The target is a CdiI immunity protein domain-containing protein from Pseudomonadota.

Target sequence: MTYQNIEALGQLLGCYFHQDWTDEFDSDEAAFQVIVDSEPKERLLAGVKEIDALLAASLPEDELRSLMAESAGCYFDPGSEGLTYEQWLKRARQKFAQA

Starting minibinder sequence: KRRRRRRREYIKIGLELLHELKDNDDIIKFLAELMKEGVTWVEIVEIAKLIFEKMGTEEEFDEVLDVVSDLWRKYRAEKRRKRRRR

The two are predicted to dock like this:
Amino acid sequence: MTYQNIEALGQLLGCYFHQDWTDEFDSDEAAFQVIVDSEPKERLLAGVKEIDALLAASLPEDELRSLMAESAGCYFDPGSEGLTYEQWLKRARQKFAQA
Amino acid sequence: KRRRRRRREYIKIGLELLHELKDNDDIIKFLAELMKEGVTWVEIVEIAKLIFEKMGTEEEFDEVLDVVSDLWRKYRAEKRRKRRRR
Repeated sequence: MTYQNIEALGQLLGCYFHQDWTDEFDSDEAAFQVIVDSEPKERLLAGVKEIDALLAASLPEDELRSLMAESAGCYFDPGSEGLTYEQWLKRARQKFAQA
Repeated sequence: KRRRRRRREYIKIGLELLHELKDNDDIIKFLAELMKEGVTWVEIVEIAKLIFEKMGTEEEFDEVLDVVSDLWRKYRAEKRRKRRRR
């Protein structure tokens, strides 16, 4: 069983990085700042835990991509900045944890 | 600015309807209708915060936004497909 809990990430990443997210944000960094300013700390910490579980599962990059893009609904493409989903999720984790 | 004025109007509408928003299902329906009016997710979160601040229950706020977030993501995906048909 490879079930991955991404309920908080769907809300933290999928809702803000929706399919038209570039109409509202100039960069992923701008979106992250709005996320940490808008969401309760409890949800940000739940997102940190979900990222930790995803990284601990050591999923292949194509599986992480599918989980983020299709299940969480995250339309940001980390490849646009030369990053894998693993690398980008570590950046998101850092933002959510230091809030 | 146009986004700030729109946000103010939705906050006002939410406050005027507080007497009608008695349970989580009513709040979910209200927020889902705001999606159809073209509000952003940030605006939905702000309105929800004001509603639940008046009602005094933080646990229900998280539960309601969990449901609404799923609806938001599905709505945005459906809206993009319809736009591409044009």

All structures and binding outcomes here are computed predictions, not measurements.

## Asp62 to Met

How does predicted binding shift, if at all, when the binder's Asp62 becomes Met?

It shifts upward. Asp62, in helix 4, forms a salt bridge with the target's Arg43 but lies near the like-charged Glu42. Methionine instead rests against the target's Pro40 and Arg43, and this packing, with the repulsion relieved, probably outweighs the lost bridge. The binder's Glu58 does move near Glu42. This candidate becomes the template, the best design so far, on which further replacements are made.

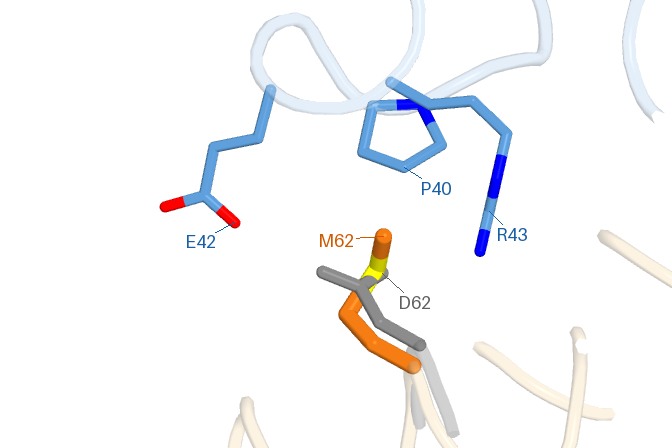
Asp62 to Met, with the old side chain gray, the new one orange, and the target's Pro40, Glu42 and Arg43 blue. Only one of the repeated predictions is pictured each time, with dashes for its possible hydrogen bonds; the text goes by what most predictions agree on, which may be fewer bonds.

## Trp41 to Met and Trp72 to Phe

If the template acquires both Trp41 to Met and Trp72 to Phe, which way does predicted binding move?

Far downward, most likely. In the template, both tryptophans lie against the target's Cys15. Trp41, in helix 3, also touches Tyr16 and hydrogen-bonds to Glu39, while Trp72, in helix 4, hydrogen-bonds to the Cys15 backbone. The candidate cannot be placed reliably on the target, and the two effects cannot be separated here. Neither replacement is kept.

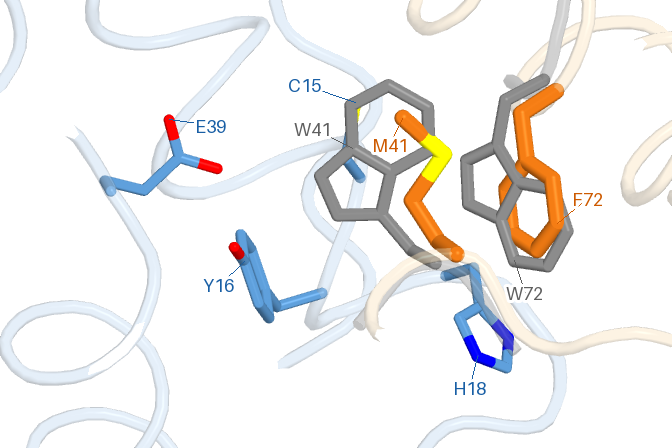
Trp41 to Met and Trp72 to Phe, overlaid on the template's pose by the target's Cys15, Tyr16, His18 and Glu39.

## Lys49 to Asn

Is Lys49 to Asn predicted to make a stronger or a weaker candidate?

Much weaker, it seems. Lys49 reaches from helix 3 to hydrogen-bond with the backbone of the target's Ser38. Asparagine may be too short to span that gap, though no dependable bound structure emerges to confirm this. Lysine stays.

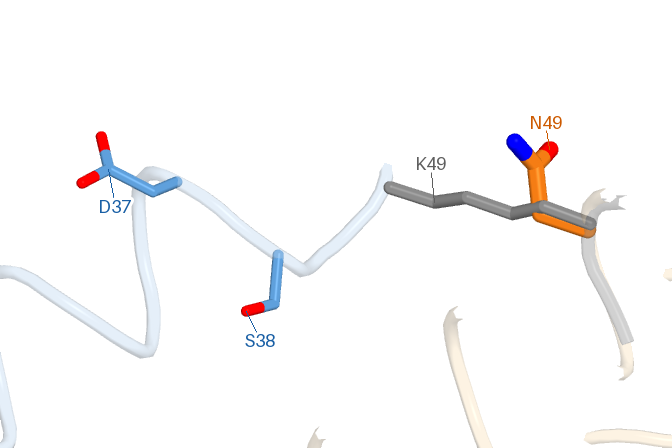
Lys49 to Asn, overlaid on the template's pose by the target's Asp37 and Ser38.

## Val42 to Ala

Is it true, as my colleague thinks, that Val42 to Ala weakens predicted binding?

No, it is predicted to strengthen it. Val42, in helix 3, presses against the target's Tyr16 and Val34, whereas alanine only grazes those residues and Ser38. The contacts alone do not explain the gain; perhaps a smaller side chain lets the helix settle more comfortably. Ala42 joins the template.

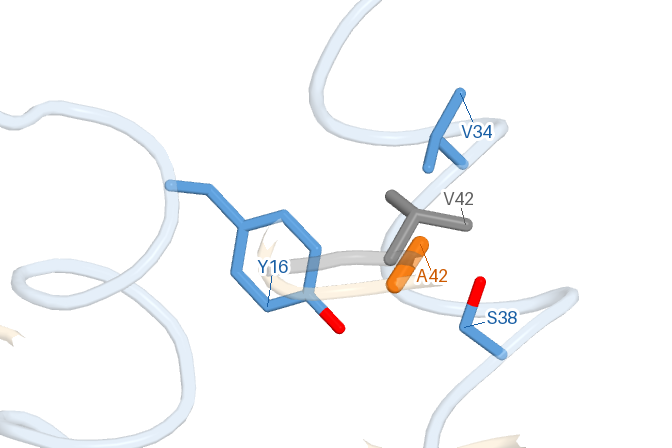
Val42 to Ala beside the target's Tyr16, Val34 and Ser38.

## Trp72 to Tyr

Is the target expected to be bound less tightly after Trp72 to Tyr?

No, about equally tightly in the prediction. Tyrosine loses the hydrogen bond to the target's Cys15 backbone but still lies against Cys15 and also meets His18. The binder's Arg73 gains a hydrogen bond to the backbone of the target's Ser71. Another large aromatic ring apparently serves here, but without a clear gain the template keeps Trp72.

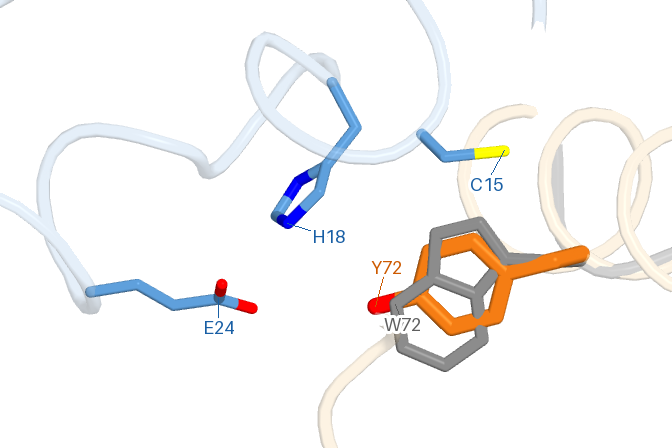
Trp72 to Tyr beside the target's Cys15, His18 and Glu24.

## Trp41 to Met alone

Can you tell me how modelled binding shifts with Trp41 to Met on its own?

It shifts sharply downward. Methionine still touches the target's Cys15 and Tyr16 but cannot donate tryptophan's hydrogen bond to Glu39. Farther off, the binder's Met62 loses its packing against the target's Glu42, and its Asp66 loses a hydrogen bond to the target's Gln11. The broad, rigid indole ring may therefore help seat the whole binder. Trp41 stays.

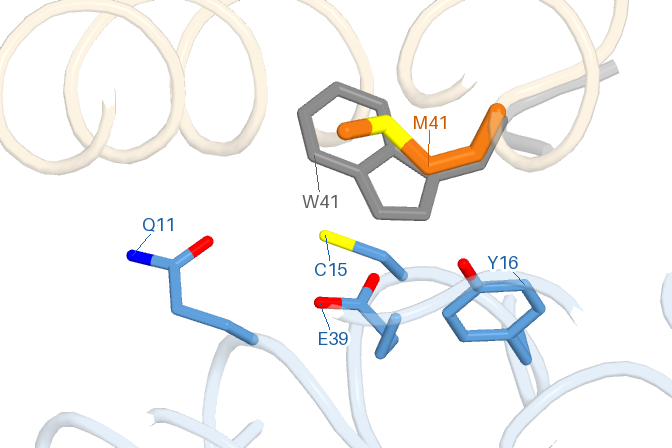
Trp41 to Met beside the target's Gln11, Cys15, Tyr16 and Glu39.

## Trp72 to Ser and Ala77 to Lys

Suppose the template takes on Trp72 to Ser and Ala77 to Lys: where does predicted binding go?

Steeply downward, most likely. In the template, Trp72 covers the target's Cys15, while Ala77, farther along helix 4, only brushes the target's Gln19. The candidate finds no convincing bound position. Losing the large ring is a plausible cause, but the added lysine could also contribute. Both replacements are dropped.

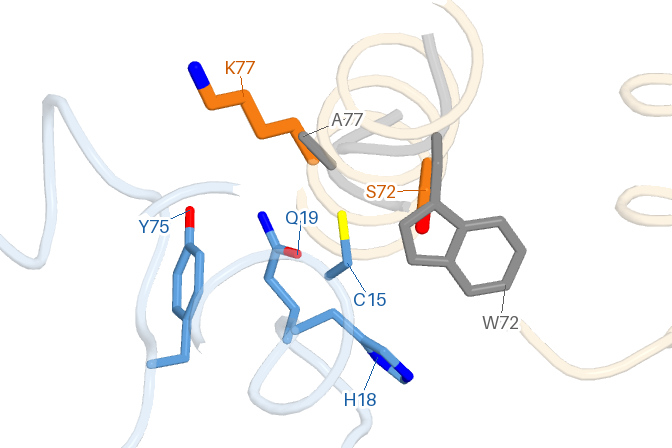
Trp72 to Ser and Ala77 to Lys, overlaid on the template's pose by the target's Cys15, His18, Gln19 and Tyr75.

## Phe61 to Asp

Does Phe61 to Asp give a stronger or a weaker predicted binder?

A far weaker one, it seems. Phe61, in helix 4, sits against the target's Pro40, and aromatic rings generally pair well with proline. Aspartate puts a small charged group at this nonpolar contact, which may be why the candidate's placement becomes uncertain. The template keeps Phe61.

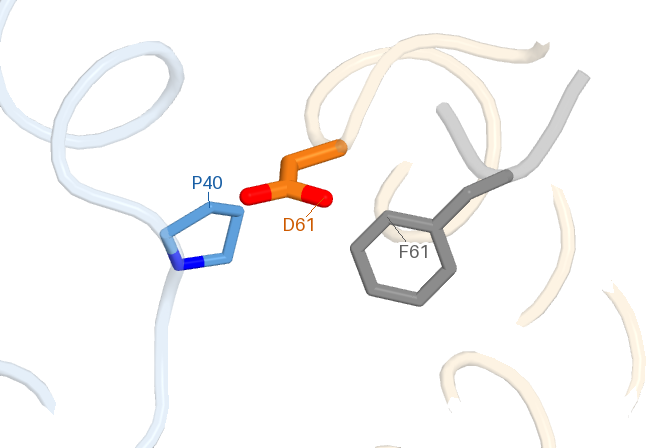
Phe61 to Asp, overlaid on the template's pose by the target's Pro40.

## Trp72 to His

My colleague expects the Trp72 to His candidate to bind more poorly than the template. Does the prediction agree?

Yes, predicted binding is weaker. Histidine stays against the target's Cys15 but loses the backbone hydrogen bond, while the binder's Arg73 gains one to the target's Ser71 backbone. Tyrosine makes the same exchange without penalty, so the likelier cause is histidine's smaller, more polar ring. Trp72 remains.

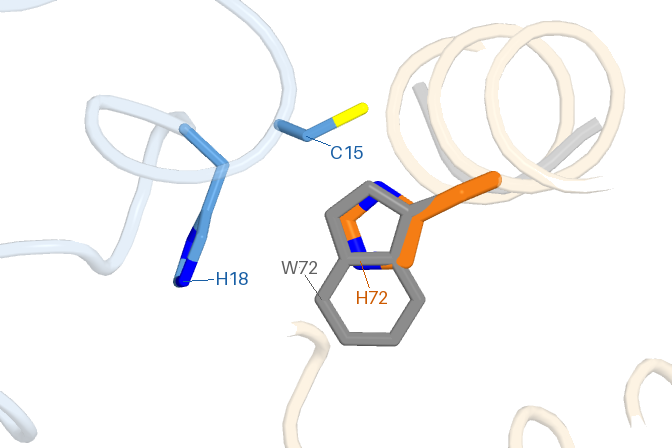
Trp72 to His beside the target's Cys15 and His18.

## Asp70 to Lys and Arg80 to His

Will the target be held less tightly, as modelled, after Asp70 to Lys and Arg80 to His?

No, the prediction is for tighter binding. Both positions are in helix 4. Asp70 has no lasting contact with the target, whereas lysine forms a salt bridge with its Glu7. Arg80 touches the target's Gln19 and forms a salt bridge with Asp20; histidine lies against both and hydrogen-bonds to Asp20.

Nearby, the binder's Arg83 gains a salt bridge to the target's Asp23, and its Arg76 loses one to Asp20. The new charge pairs plausibly help, but neither replacement can be credited alone. Both enter the template.

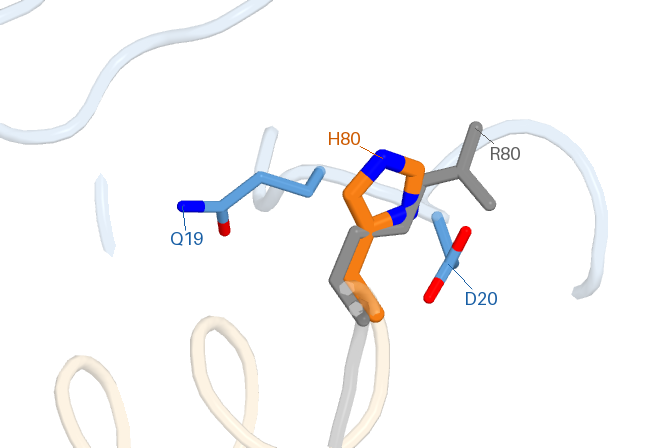
Arg80 to His beside the target's Gln19 and Asp20.

## Trp41 to Met on the updated template

With Lys70 and His80 in place, how does Trp41 to Met shift predicted binding, if at all?

It again shifts far downward. Without the tryptophan that contacts the target's Cys15, Tyr16 and Glu39, this candidate has no well-defined bound arrangement. The new helix 4 contacts apparently cannot compensate, and Trp41 is retained.

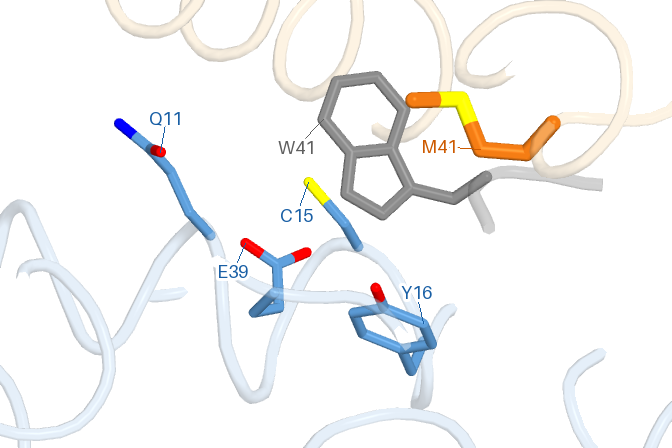
Trp41 to Met, overlaid on the template's pose by the target's Gln11, Cys15, Tyr16 and Glu39.

## Arg83 to Asp

If the template acquires Arg83 to Asp, in which direction does computed binding move?

Probably nowhere; it stays about flat. Arg83, near the end of helix 4, forms salt bridges with the target's Asp20 and Asp23. Aspartate loses these and brings a like charge near Asp20, but the binder's Arg76 regains its bridge to that residue, which may offset the cost. The template is unchanged.

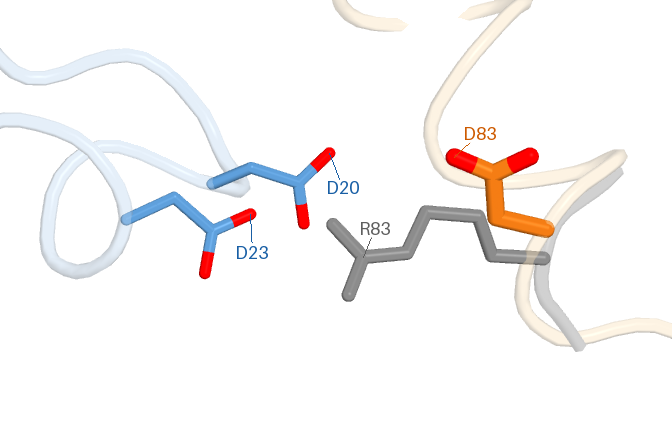
Arg83 to Asp beside the target's Asp20 and Asp23.

## Arg83 to Lys

Would Arg83 to Lys make a stronger or a weaker candidate in the prediction?

Neither; it seems equivalent. Lysine preserves the positive charge and the salt bridges to the target's Asp20 and Asp23. Since aspartate is tolerated too, these bridges probably add little overall. Arg83 stays.

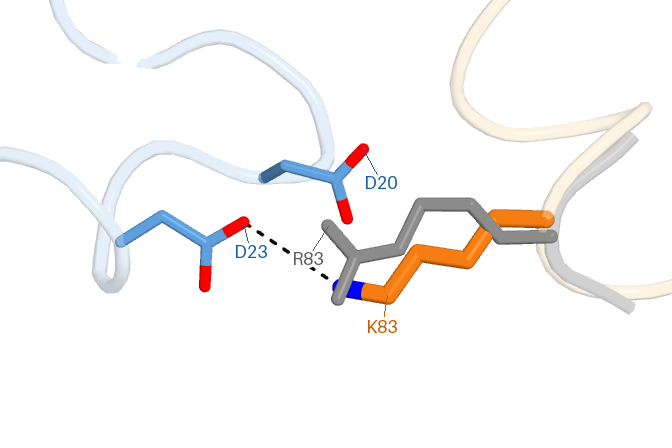
Arg83 to Lys beside the target's Asp20 and Asp23.

## Ala77 to Pro

Is my colleague correct to think that Ala77 to Pro lowers predicted binding?

Yes, and by a wide margin. Alanine only skims the target's Gln19, and proline only skims Asp20. However, the binder's Lys70 loses its salt bridge to the target's Glu7, and its His80 loses both the packing against Gln19 and the hydrogen bond to Asp20. Proline lacks the backbone hydrogen that stabilizes a helix, so it probably distorts helix 4. Ala77 is kept.

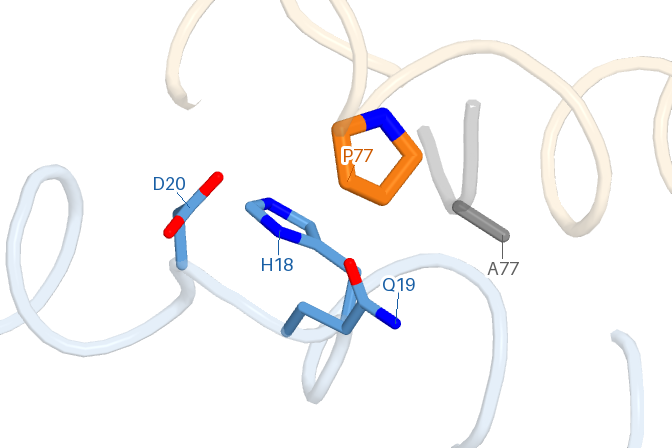
Ala77 to Pro, with the template overlaid on the new pose by the target's His18, Gln19 and Asp20.

## Arg76 to Lys

Should we expect a looser hold on the target after Arg76 to Lys?

No, the predicted hold is about as tight. Arg76, in helix 4, lies against the target's His18 and hydrogen-bonds to it. Lysine keeps only the packing, suggesting that a long, positive side chain suffices without that bond. The template retains arginine.

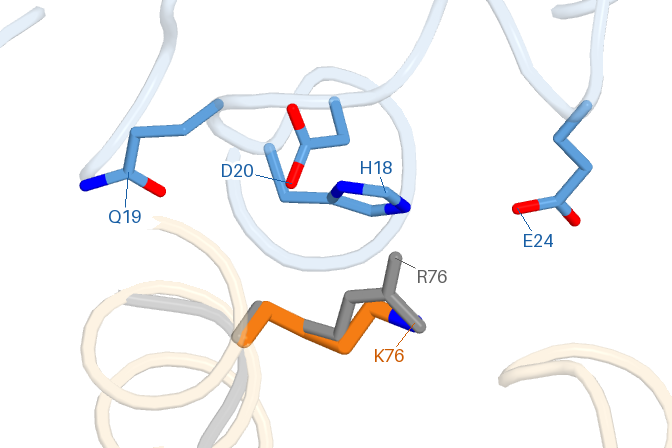
Arg76 to Lys beside the target's His18, Gln19, Asp20 and Glu24.

## Ala42 to Ser

What shift in predicted binding, if any, follows Ala42 to Ser?

There is essentially none. Like alanine, serine makes only glancing contact with the target's Tyr16, Val34 and Ser38. Given the earlier result with valine, small size seems to matter more here than polarity. Ala42 stays.

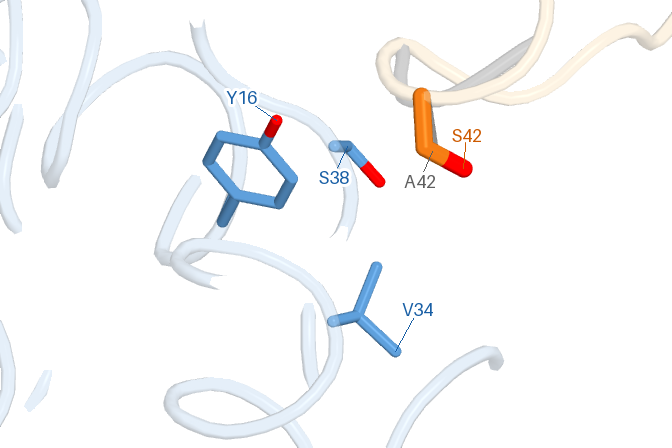
Ala42 to Ser beside the target's Tyr16, Val34 and Ser38.

## Phe61 to Gln

Imagine the template with Phe61 to Gln: which way does modelled binding go?

A long way down, most likely. The ring that meets the target's Pro40 is gone, and no trustworthy complex is predicted. Neutral glutamine fares poorly, as charged aspartate does, which points to the loss of a large nonpolar surface, whether for the interface or for the binder's own fold. Phe61 remains.

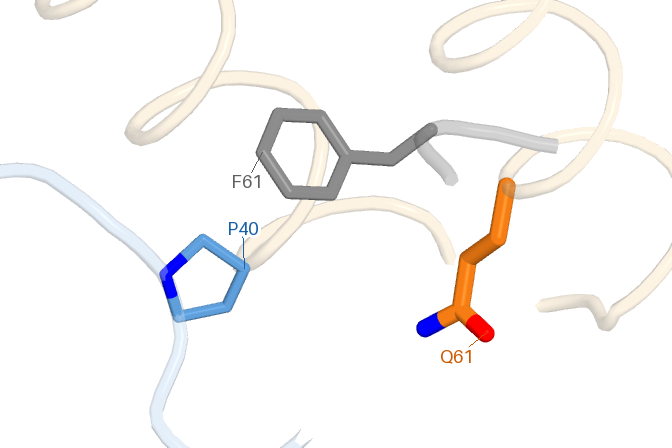
Phe61 to Gln, overlaid on the template's pose by the target's Pro40.

## Val45 to Met

Is the Val45 to Met candidate expected to bind more strongly or more weakly?

Neither; it looks comparable. Val45, in helix 3, hardly reaches the target's Tyr16, Ser38 and Glu39. The longer methionine settles against Glu39 and Pro40, and the binder's Arg76 regains its salt bridge to the target's Asp20. The contacts do not explain why these additions bring no gain. Val45 is kept.

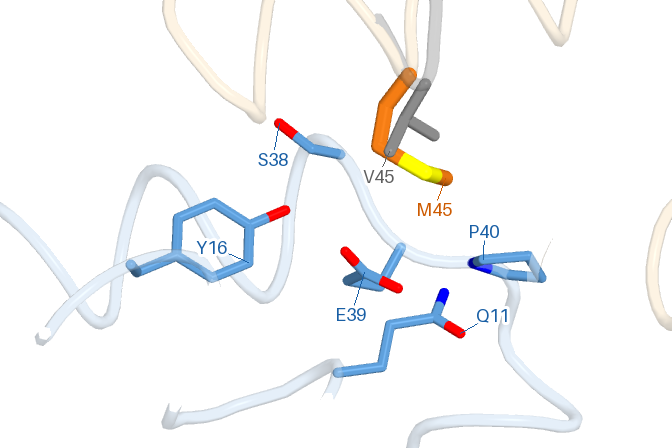
Val45 to Met beside the target's Gln11, Tyr16, Ser38, Glu39 and Pro40.

## What the predictions favor

The best design carries Val42 to Ala, Asp62 to Met, Asp70 to Lys and Arg80 to His. It is predicted to bind far better than the starting design, and its interface is modelled with confidence.

Final sequence: KRRRRRRREYIKIGLELLHELKDNDDIIKFLAELMKEGVTWAEIVEIAKLIFEKMGTEEEFMEVLDVVSKLWRKYRAEKHRKRRRR

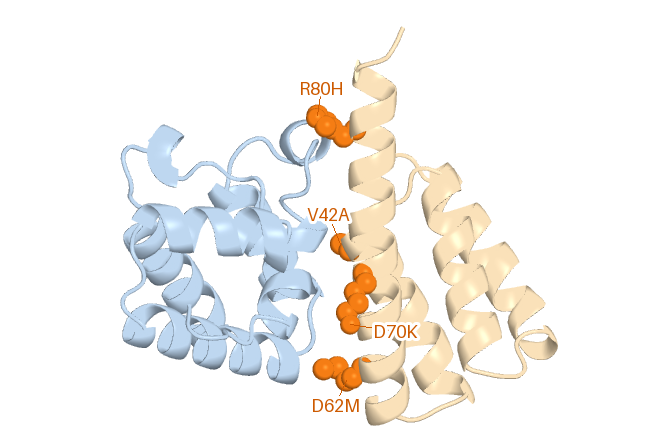
The whole final complex, with the target pale blue, the binder pale orange, and side chains that differ from the start as orange spheres.

The predictions favor a binder whose helices 3 and 4 present large aromatic side chains: Trp41 against the target's Cys15, Tyr16 and Glu39, Phe61 against its Pro40, and tryptophan or tyrosine at 72 against its Cys15. They also favor Lys49 reaching the target's Ser38 backbone, a small alanine or serine at 42, and methionine over aspartate at 62. Lys70 and His80, facing the target's Glu7 and Asp20, are favored when introduced together.

Binder positions 45, 76 and 83 tolerate the replacements tried. The binder's Asp66, Ser69 and Arg73 also contact the target, but their importance is untested. The predictions argue against methionine at 41, asparagine at 49, polar or acidic residues at 61, smaller polar side chains at 72, and proline at 77 within helix 4.